Q: A phenylalanine on a loop of the target, a bacterial DUF1788 domain-containing protein, meets the first helix of a 65-residue minibinder. Here are both chains.

Target: MSAIDRLLSNYSRQVRLPWSANMSGKQRVWFAIYSPAEERRVRARLPQFEALTLEANHGWSTVDLTRLLPEFLAAHKYRESIFQKPQHLRVGNELEIRAAALVNEACSREEADAGSVVAVTGLASLFDFMRVSSLIERVEDSVRGRILVFFPGEYAGHVYRFMDARDGFNYMAVPITSTESFITP

Starting binder: MTKTFSFTSFRLAAIFLAKLRSQGLVEEVNRIFRALELAFVPGEEMSEELDANGERLRITYKRER

Predicted structure:
């Protein structure tokens, strides 16, 4: 069984568990964790994640952040200076705020109700410009159903590591990996 | 003639693509940026071409780590 097939199987088990209305915001955050080398395979299988979600009687909608970075830089008020001296680029938390606005908008749509999954894709290109933990903290309270974050990286020892980041982070979300699942009734 | 721009820094590649986007090459930049995101394996090389102002550009990116 391939890594992507196992990820899909573990996702299917997770999404079919009963959803509690009393769950904390962090427990509504799911990370689908995969090696960055699998990005193309994961993207090709997104329709299968959708199908499994619909089969479990939950809604599905997406927000793709792939275009955020080039749009943000191209529209930056200091873009000409950035283009001339790119080593001086300082984005602060502006990119995180923009990413959070897109995700929060997706979570506010009618179809993203308490019985639905909002899938977030396109994070890989942001690895050099923001912390994923900061993004999730900014959006977790907007999630009515579940948010499925496609997370290129690692999960080991209760620590999430995004891409090749030096430091991992601890977050009380639900990890969905391509390894053994710990689903209990 | 094809001009080639080679990058080993994702940050610099992203800034270069953003510059092209600011010049109106929105769809080509979106396509190339999607290809970059799909090819994040150290040591692998991404190469994409586009037309810009009557010139053919080739953009290569090879992530070292």

How should I read your answers about binder replacements?

A: The structures are modeled, so every binding effect is a prediction rather than a measurement. Each design is compared with the parent, the best design so far.

Q: Estimate whether E37M improves, impairs or maintains binding.

A: It likely maintains it. In binder helix 2, E37 forms a salt bridge with target R43 and hydrogen bonds to T66 and the A124 backbone. Methionine only packs against target A124 and S125. Relief from the target's like-charged E39, plus a new bridge from binder R34 to target D64, may compensate.

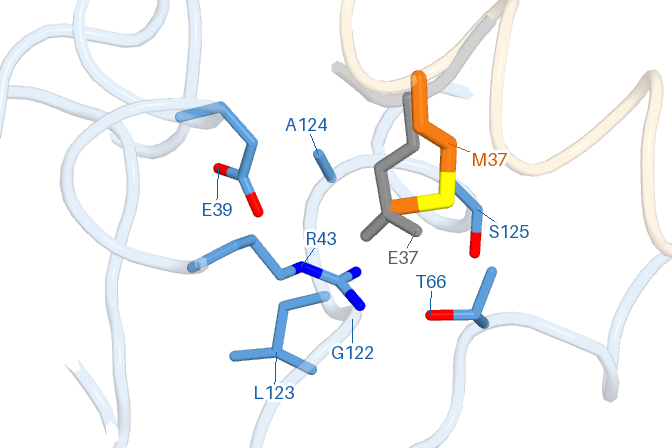
E37M near target E39, R43, T66 and A124, with the old side chain gray, the new one orange and target residues blue. Here and below, any dashes link polar atoms that lie close in one sampled model; a bond that most other predictions lack is treated as absent in the text.

Q: I only have budget for predicted improvements. Does F40G qualify?

A: It doesn't; modeled binding goes down. F40, in helix 2, rests against target A124, S125, F127 and M163. With glycine, no reliable pose emerges, plausibly because that packing disappears and the helix loosens.

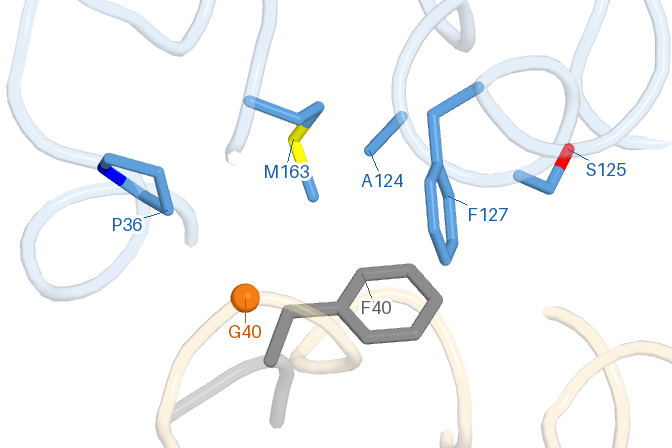
F40G, overlaid on the parent's pose, near target A124, S125, F127 and M163.

Q: Should I worry that L12P might wreck binding?

A: No, the prediction hardly moves. L12, in helix 1, touches target P86, while proline makes no lasting contact. That packing seems dispensable, though binder R34 also gains contacts with target R43 and D64.

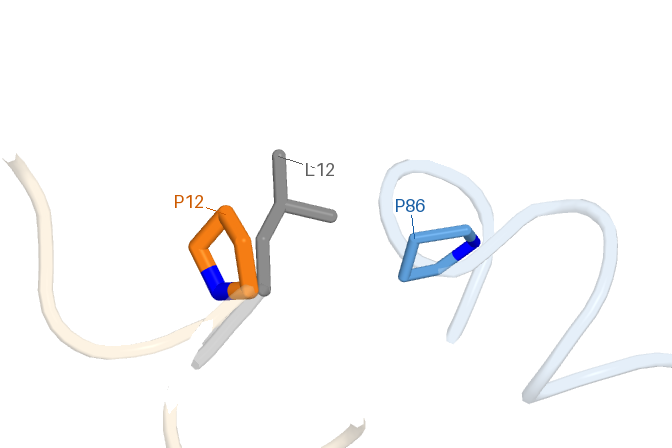
L12P beside target P86.

Q: What is your estimate for A14Y?

A: It likely impairs binding severely. A14, in helix 1, sits against target F129. Tyrosine leaves the pose uncertain, suggesting too little room for a ring.

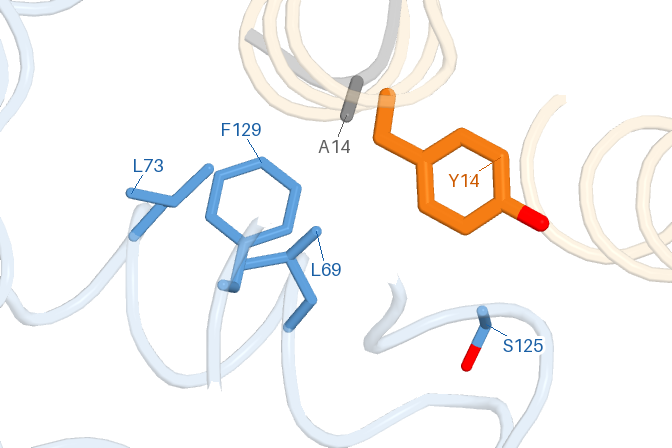
A14Y among target L69, L73, S125 and F129.

Q: Does V29T earn a place in my budget?

A: No, predicted binding is flat. V29, in helix 2, only grazes target P70, and threonine has no consistent partner. The position looks peripheral.

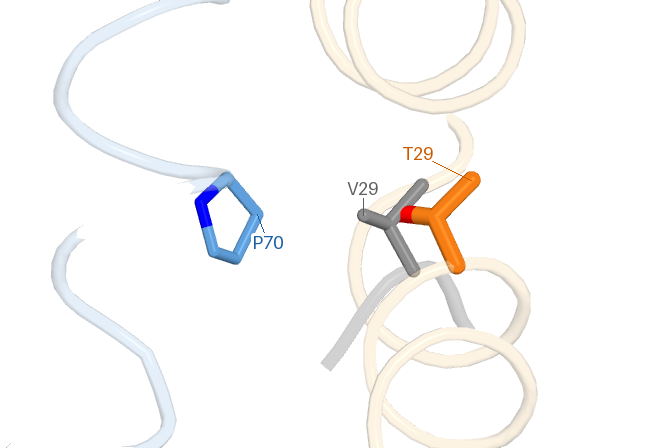
V29T near target P70.

Q: Might K19V+F33W damage binding?

A: Yes, it is predicted to worsen sharply. Binder K19 lies against target F83, and binder F33 against L69, P70 and S125. The new design has no dependable pose. Valine may reach too little or tryptophan may crowd, but the effects can't be separated.

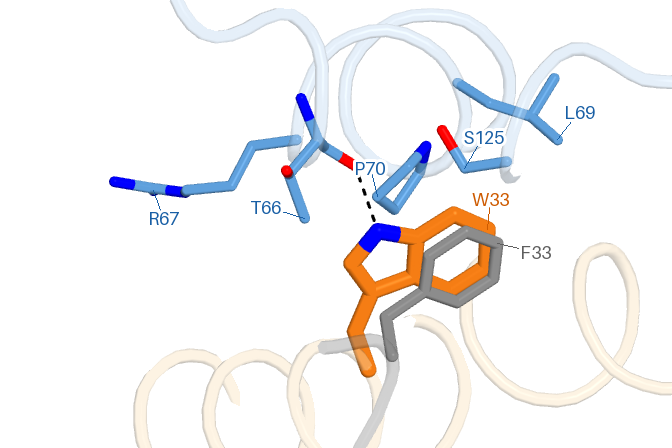
F33W near target L69, P70 and S125.

Q: Which way does R21L+N30Y move binding?

A: It likely improves it, so this becomes the parent. In helix 1, leucine keeps R21's packing on target P70, E71 and A74 but surrenders the E71 salt bridge. In helix 2, tyrosine keeps N30's contact with target R67 and reaches E71, adding packing and a hydrogen bond. Tyrosine may take over as E71's polar partner, though neither replacement can be credited alone.

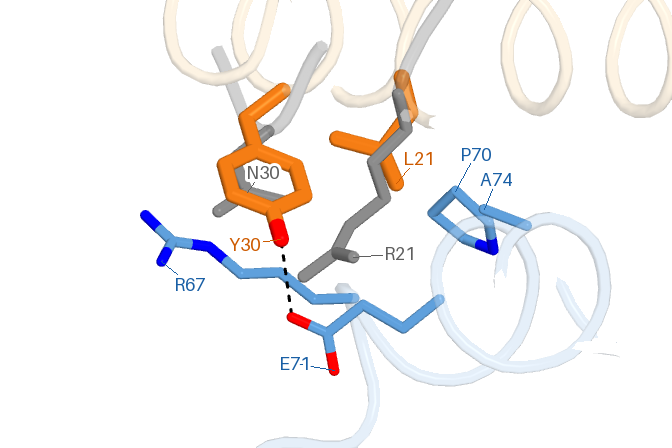
R21L+N30Y beside target R67, P70, E71 and A74.

Q: Is F33L worth funding?

A: No, modeled binding stays level. Leucine keeps target P70 but loses L69 and S125. Meanwhile, binder A14 reaches target L69 and binder E37 gains a hydrogen bond to T66, perhaps balancing the loss.

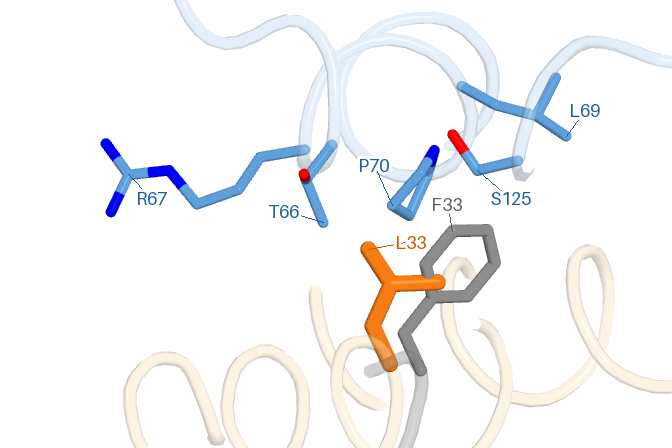
F33L near target L69, P70 and S125.

Q: Should F10E worry me?

A: Yes, binding is predicted to fall steeply. F10, in helix 1, nestles against target S125, F127 and F129. Glutamate yields no trustworthy pose, probably because a charge suits this largely aromatic patch poorly.

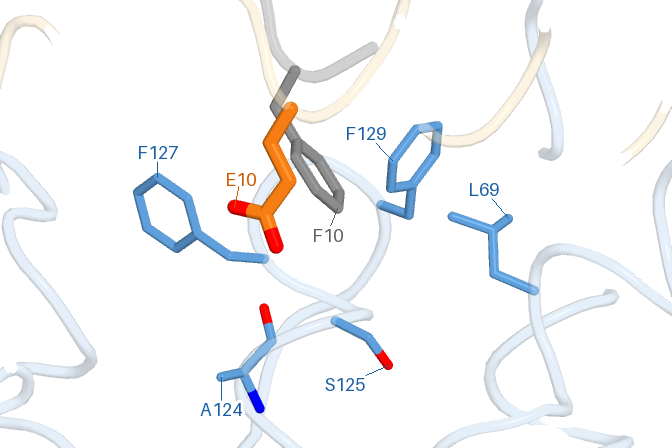
F10E facing target S125, F127 and F129.

Q: Estimate the effect of F10H+L38I.

A: It likely impairs binding. Histidine hydrogen bonds to the target's S125 backbone and retains F129, but loses F127. In helix 2, isoleucine keeps L38's contact with target R40 but not E39. Binder R11 also loses its salt bridge to target D128. Either replacement could be responsible.

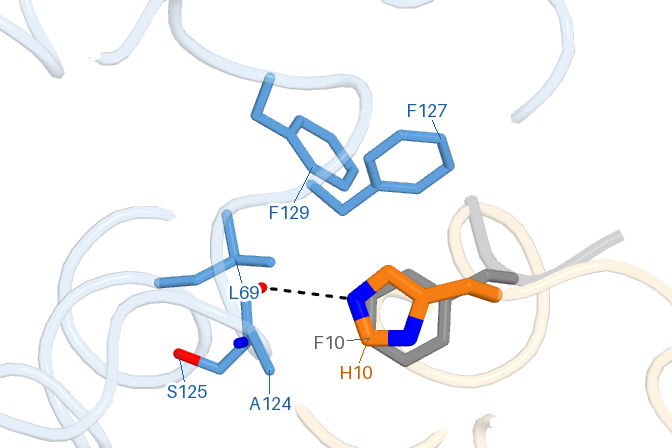
F10H near target S125, F127 and F129.

Q: Does Y30W+E37K qualify for my budget?

A: It doesn't; predicted binding drops. Tryptophan adds packing on target P70 but loses the hydrogen bond to E71. Lysine bonds to the target's A124 backbone but cannot bridge to the positive R43. Either polar loss may contribute.

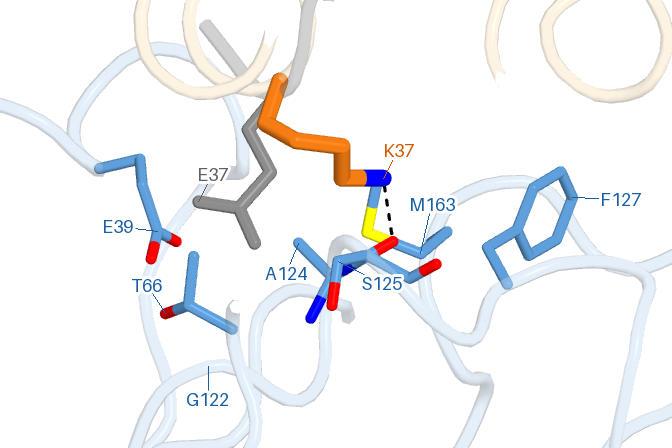
E37K near target E39, A124 and S125.

Q: Could R11Y+R63E hurt?

A: Yes, binding is expected to weaken. In helix 1, tyrosine keeps target F129 and reaches L89 and the P86 backbone, but abandons R11's bonds to D128. In the binder's tail, glutamate loses R63's salt bridge to target D164. Both remove a positive partner for an aspartate, a plausible cost.

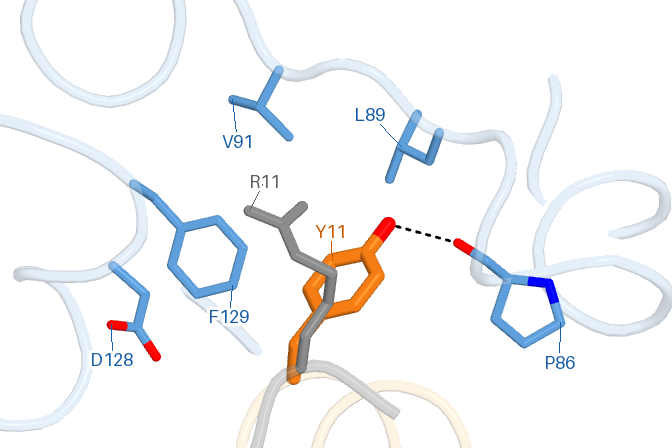
R11Y among target P86, L89, D128 and F129.

Q: How do you rate R34E+L38V?

A: It likely maintains binding. In helix 2, R34 lies against the target's like-charged R43, whereas glutamate bridges to R67. Valine keeps target R40 but loses E39. A gain and a loss may cancel, or both may be minor.

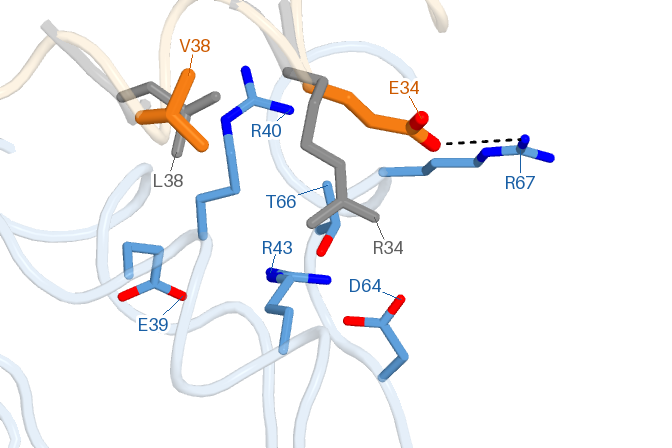
R34E+L38V near target E39, R40, R43 and R67.

Q: Should I spend on R34T?

A: No, the prediction is flat. Threonine leaves target R43 and merely brushes T66, suggesting binder position 34 contributes little overall.

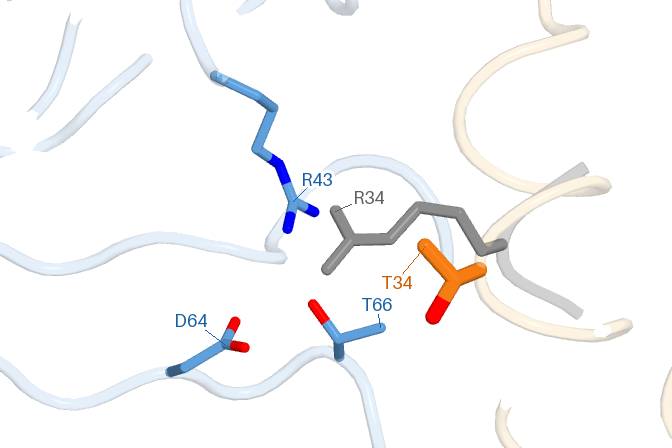
R34T near target R43 and T66.

Q: Is F33M a risk to binding?

A: No, it is predicted to enhance it, and becomes the parent. Methionine keeps target P70 and gives up L69 and S125, while binder A14 gains L69 and binder E37 bonds to T66. Leucine shows the same changes without a benefit, so the contacts don't explain the difference. Methionine's flexibility may help.

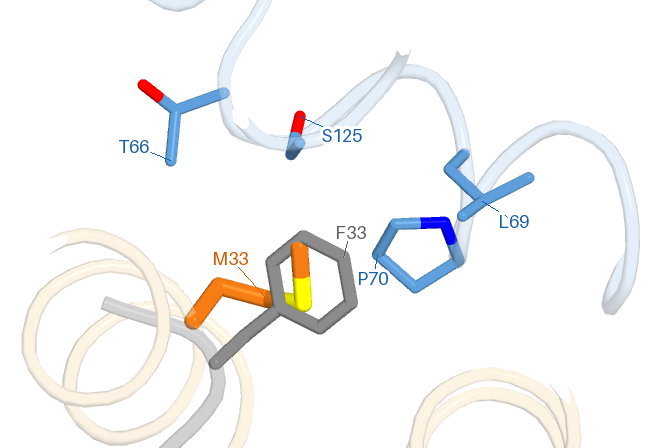
F33M near target T66, L69, P70 and S125.

Q: What do you expect from F10H+L12D?

A: It likely impairs binding. Histidine bonds to the target's S125 backbone but loses F10's packing on L69, F127 and F129. Aspartate lets go of target P86, and binder R11 shifts from target D128 to P86. Histidine appears in another weaker design, making it the likelier cause, though it is never isolated.

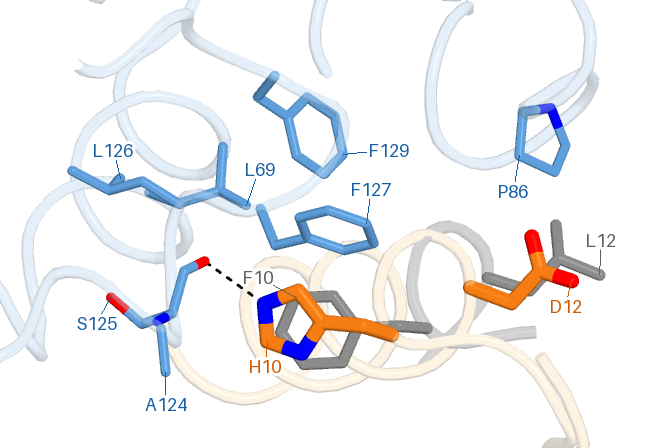
F10H+L12D near target P86, S125, F127 and F129.

Q: Does K19S merit funding?

A: No, modeled binding plunges. Serine still touches target F83 from helix 1, but binder F10, I15 and S22 lose target L69, I82 and F83, respectively. Lysine's long chain may help seat the helix, which would also fit the drop with K19V+F33W.

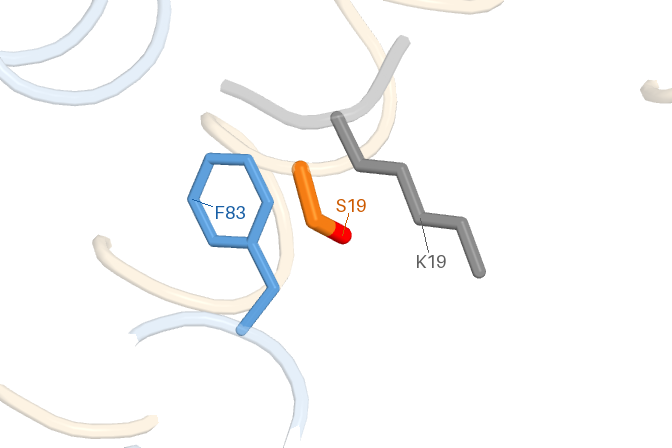
K19S beside target F83.

Q: Should I fear P42L?

A: No, predicted binding rises greatly, and the replacement is kept. P42, in helix 2, has no stable target contact, while leucine packs on target A37. Binder I15 gains target L73, and binder E37 gains G122 and the A124 backbone, although binder F10 and R11 lose some contacts. Removing proline may let the helix sit better.

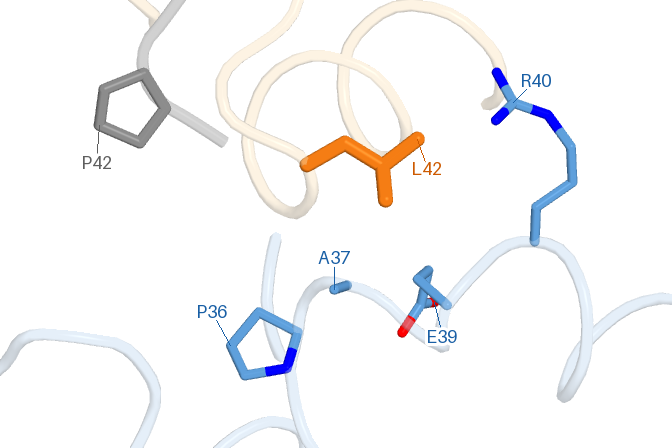
P42L near target P36, A37, E39 and R40, with the parent overlaid on the new pose.

Q: Which design is best overall?

A: The one carrying R21L+N30Y+F33M+P42L. Its modeled interface is confident, and it is predicted to bind far better than the start.

Final binder: MTKTFSFTSFRLAAIFLAKLLSQGLVEEVYRIMRALELAFVLGEEMSEELDANGERLRITYKRER

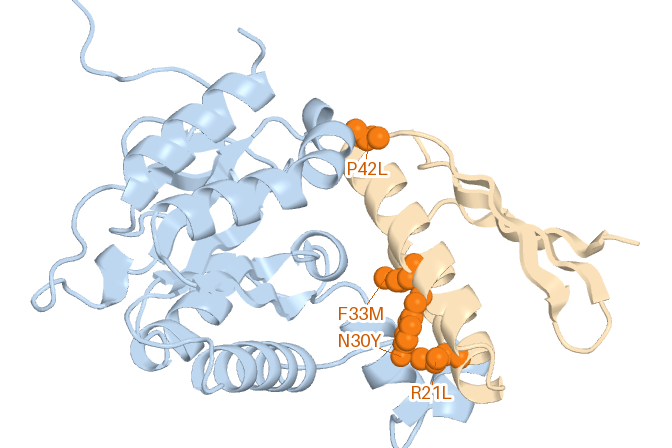
The final complex, with the target pale blue, the binder pale orange and changed side chains as orange spheres.

Q: What does this target want from a binder?

A: The predictions favor two helices with mostly nonpolar contacts. On binder helix 1, they favor phenylalanine at 10 by target S125, small alanine at 14 by L69, and long lysine at 19 against F83. I15 and A18 also pack around target L73 and F83, though neither is varied.

On helix 2, they favor methionine at 33 against target P70, phenylalanine at 40 against F127 and M163, and leucine at 42 against A37. Binder L21 and Y30 are favored as a pair around target E71. Keeping binder R11, E37 and R63 looks prudent, although 37 tolerates methionine, and positions 12, 29 and 34 accept some change.

The predictions argue against charge at binder position 10, and probably histidine too, as well as bulk at 14, a short side chain at 19, glycine at 40 and proline at 42.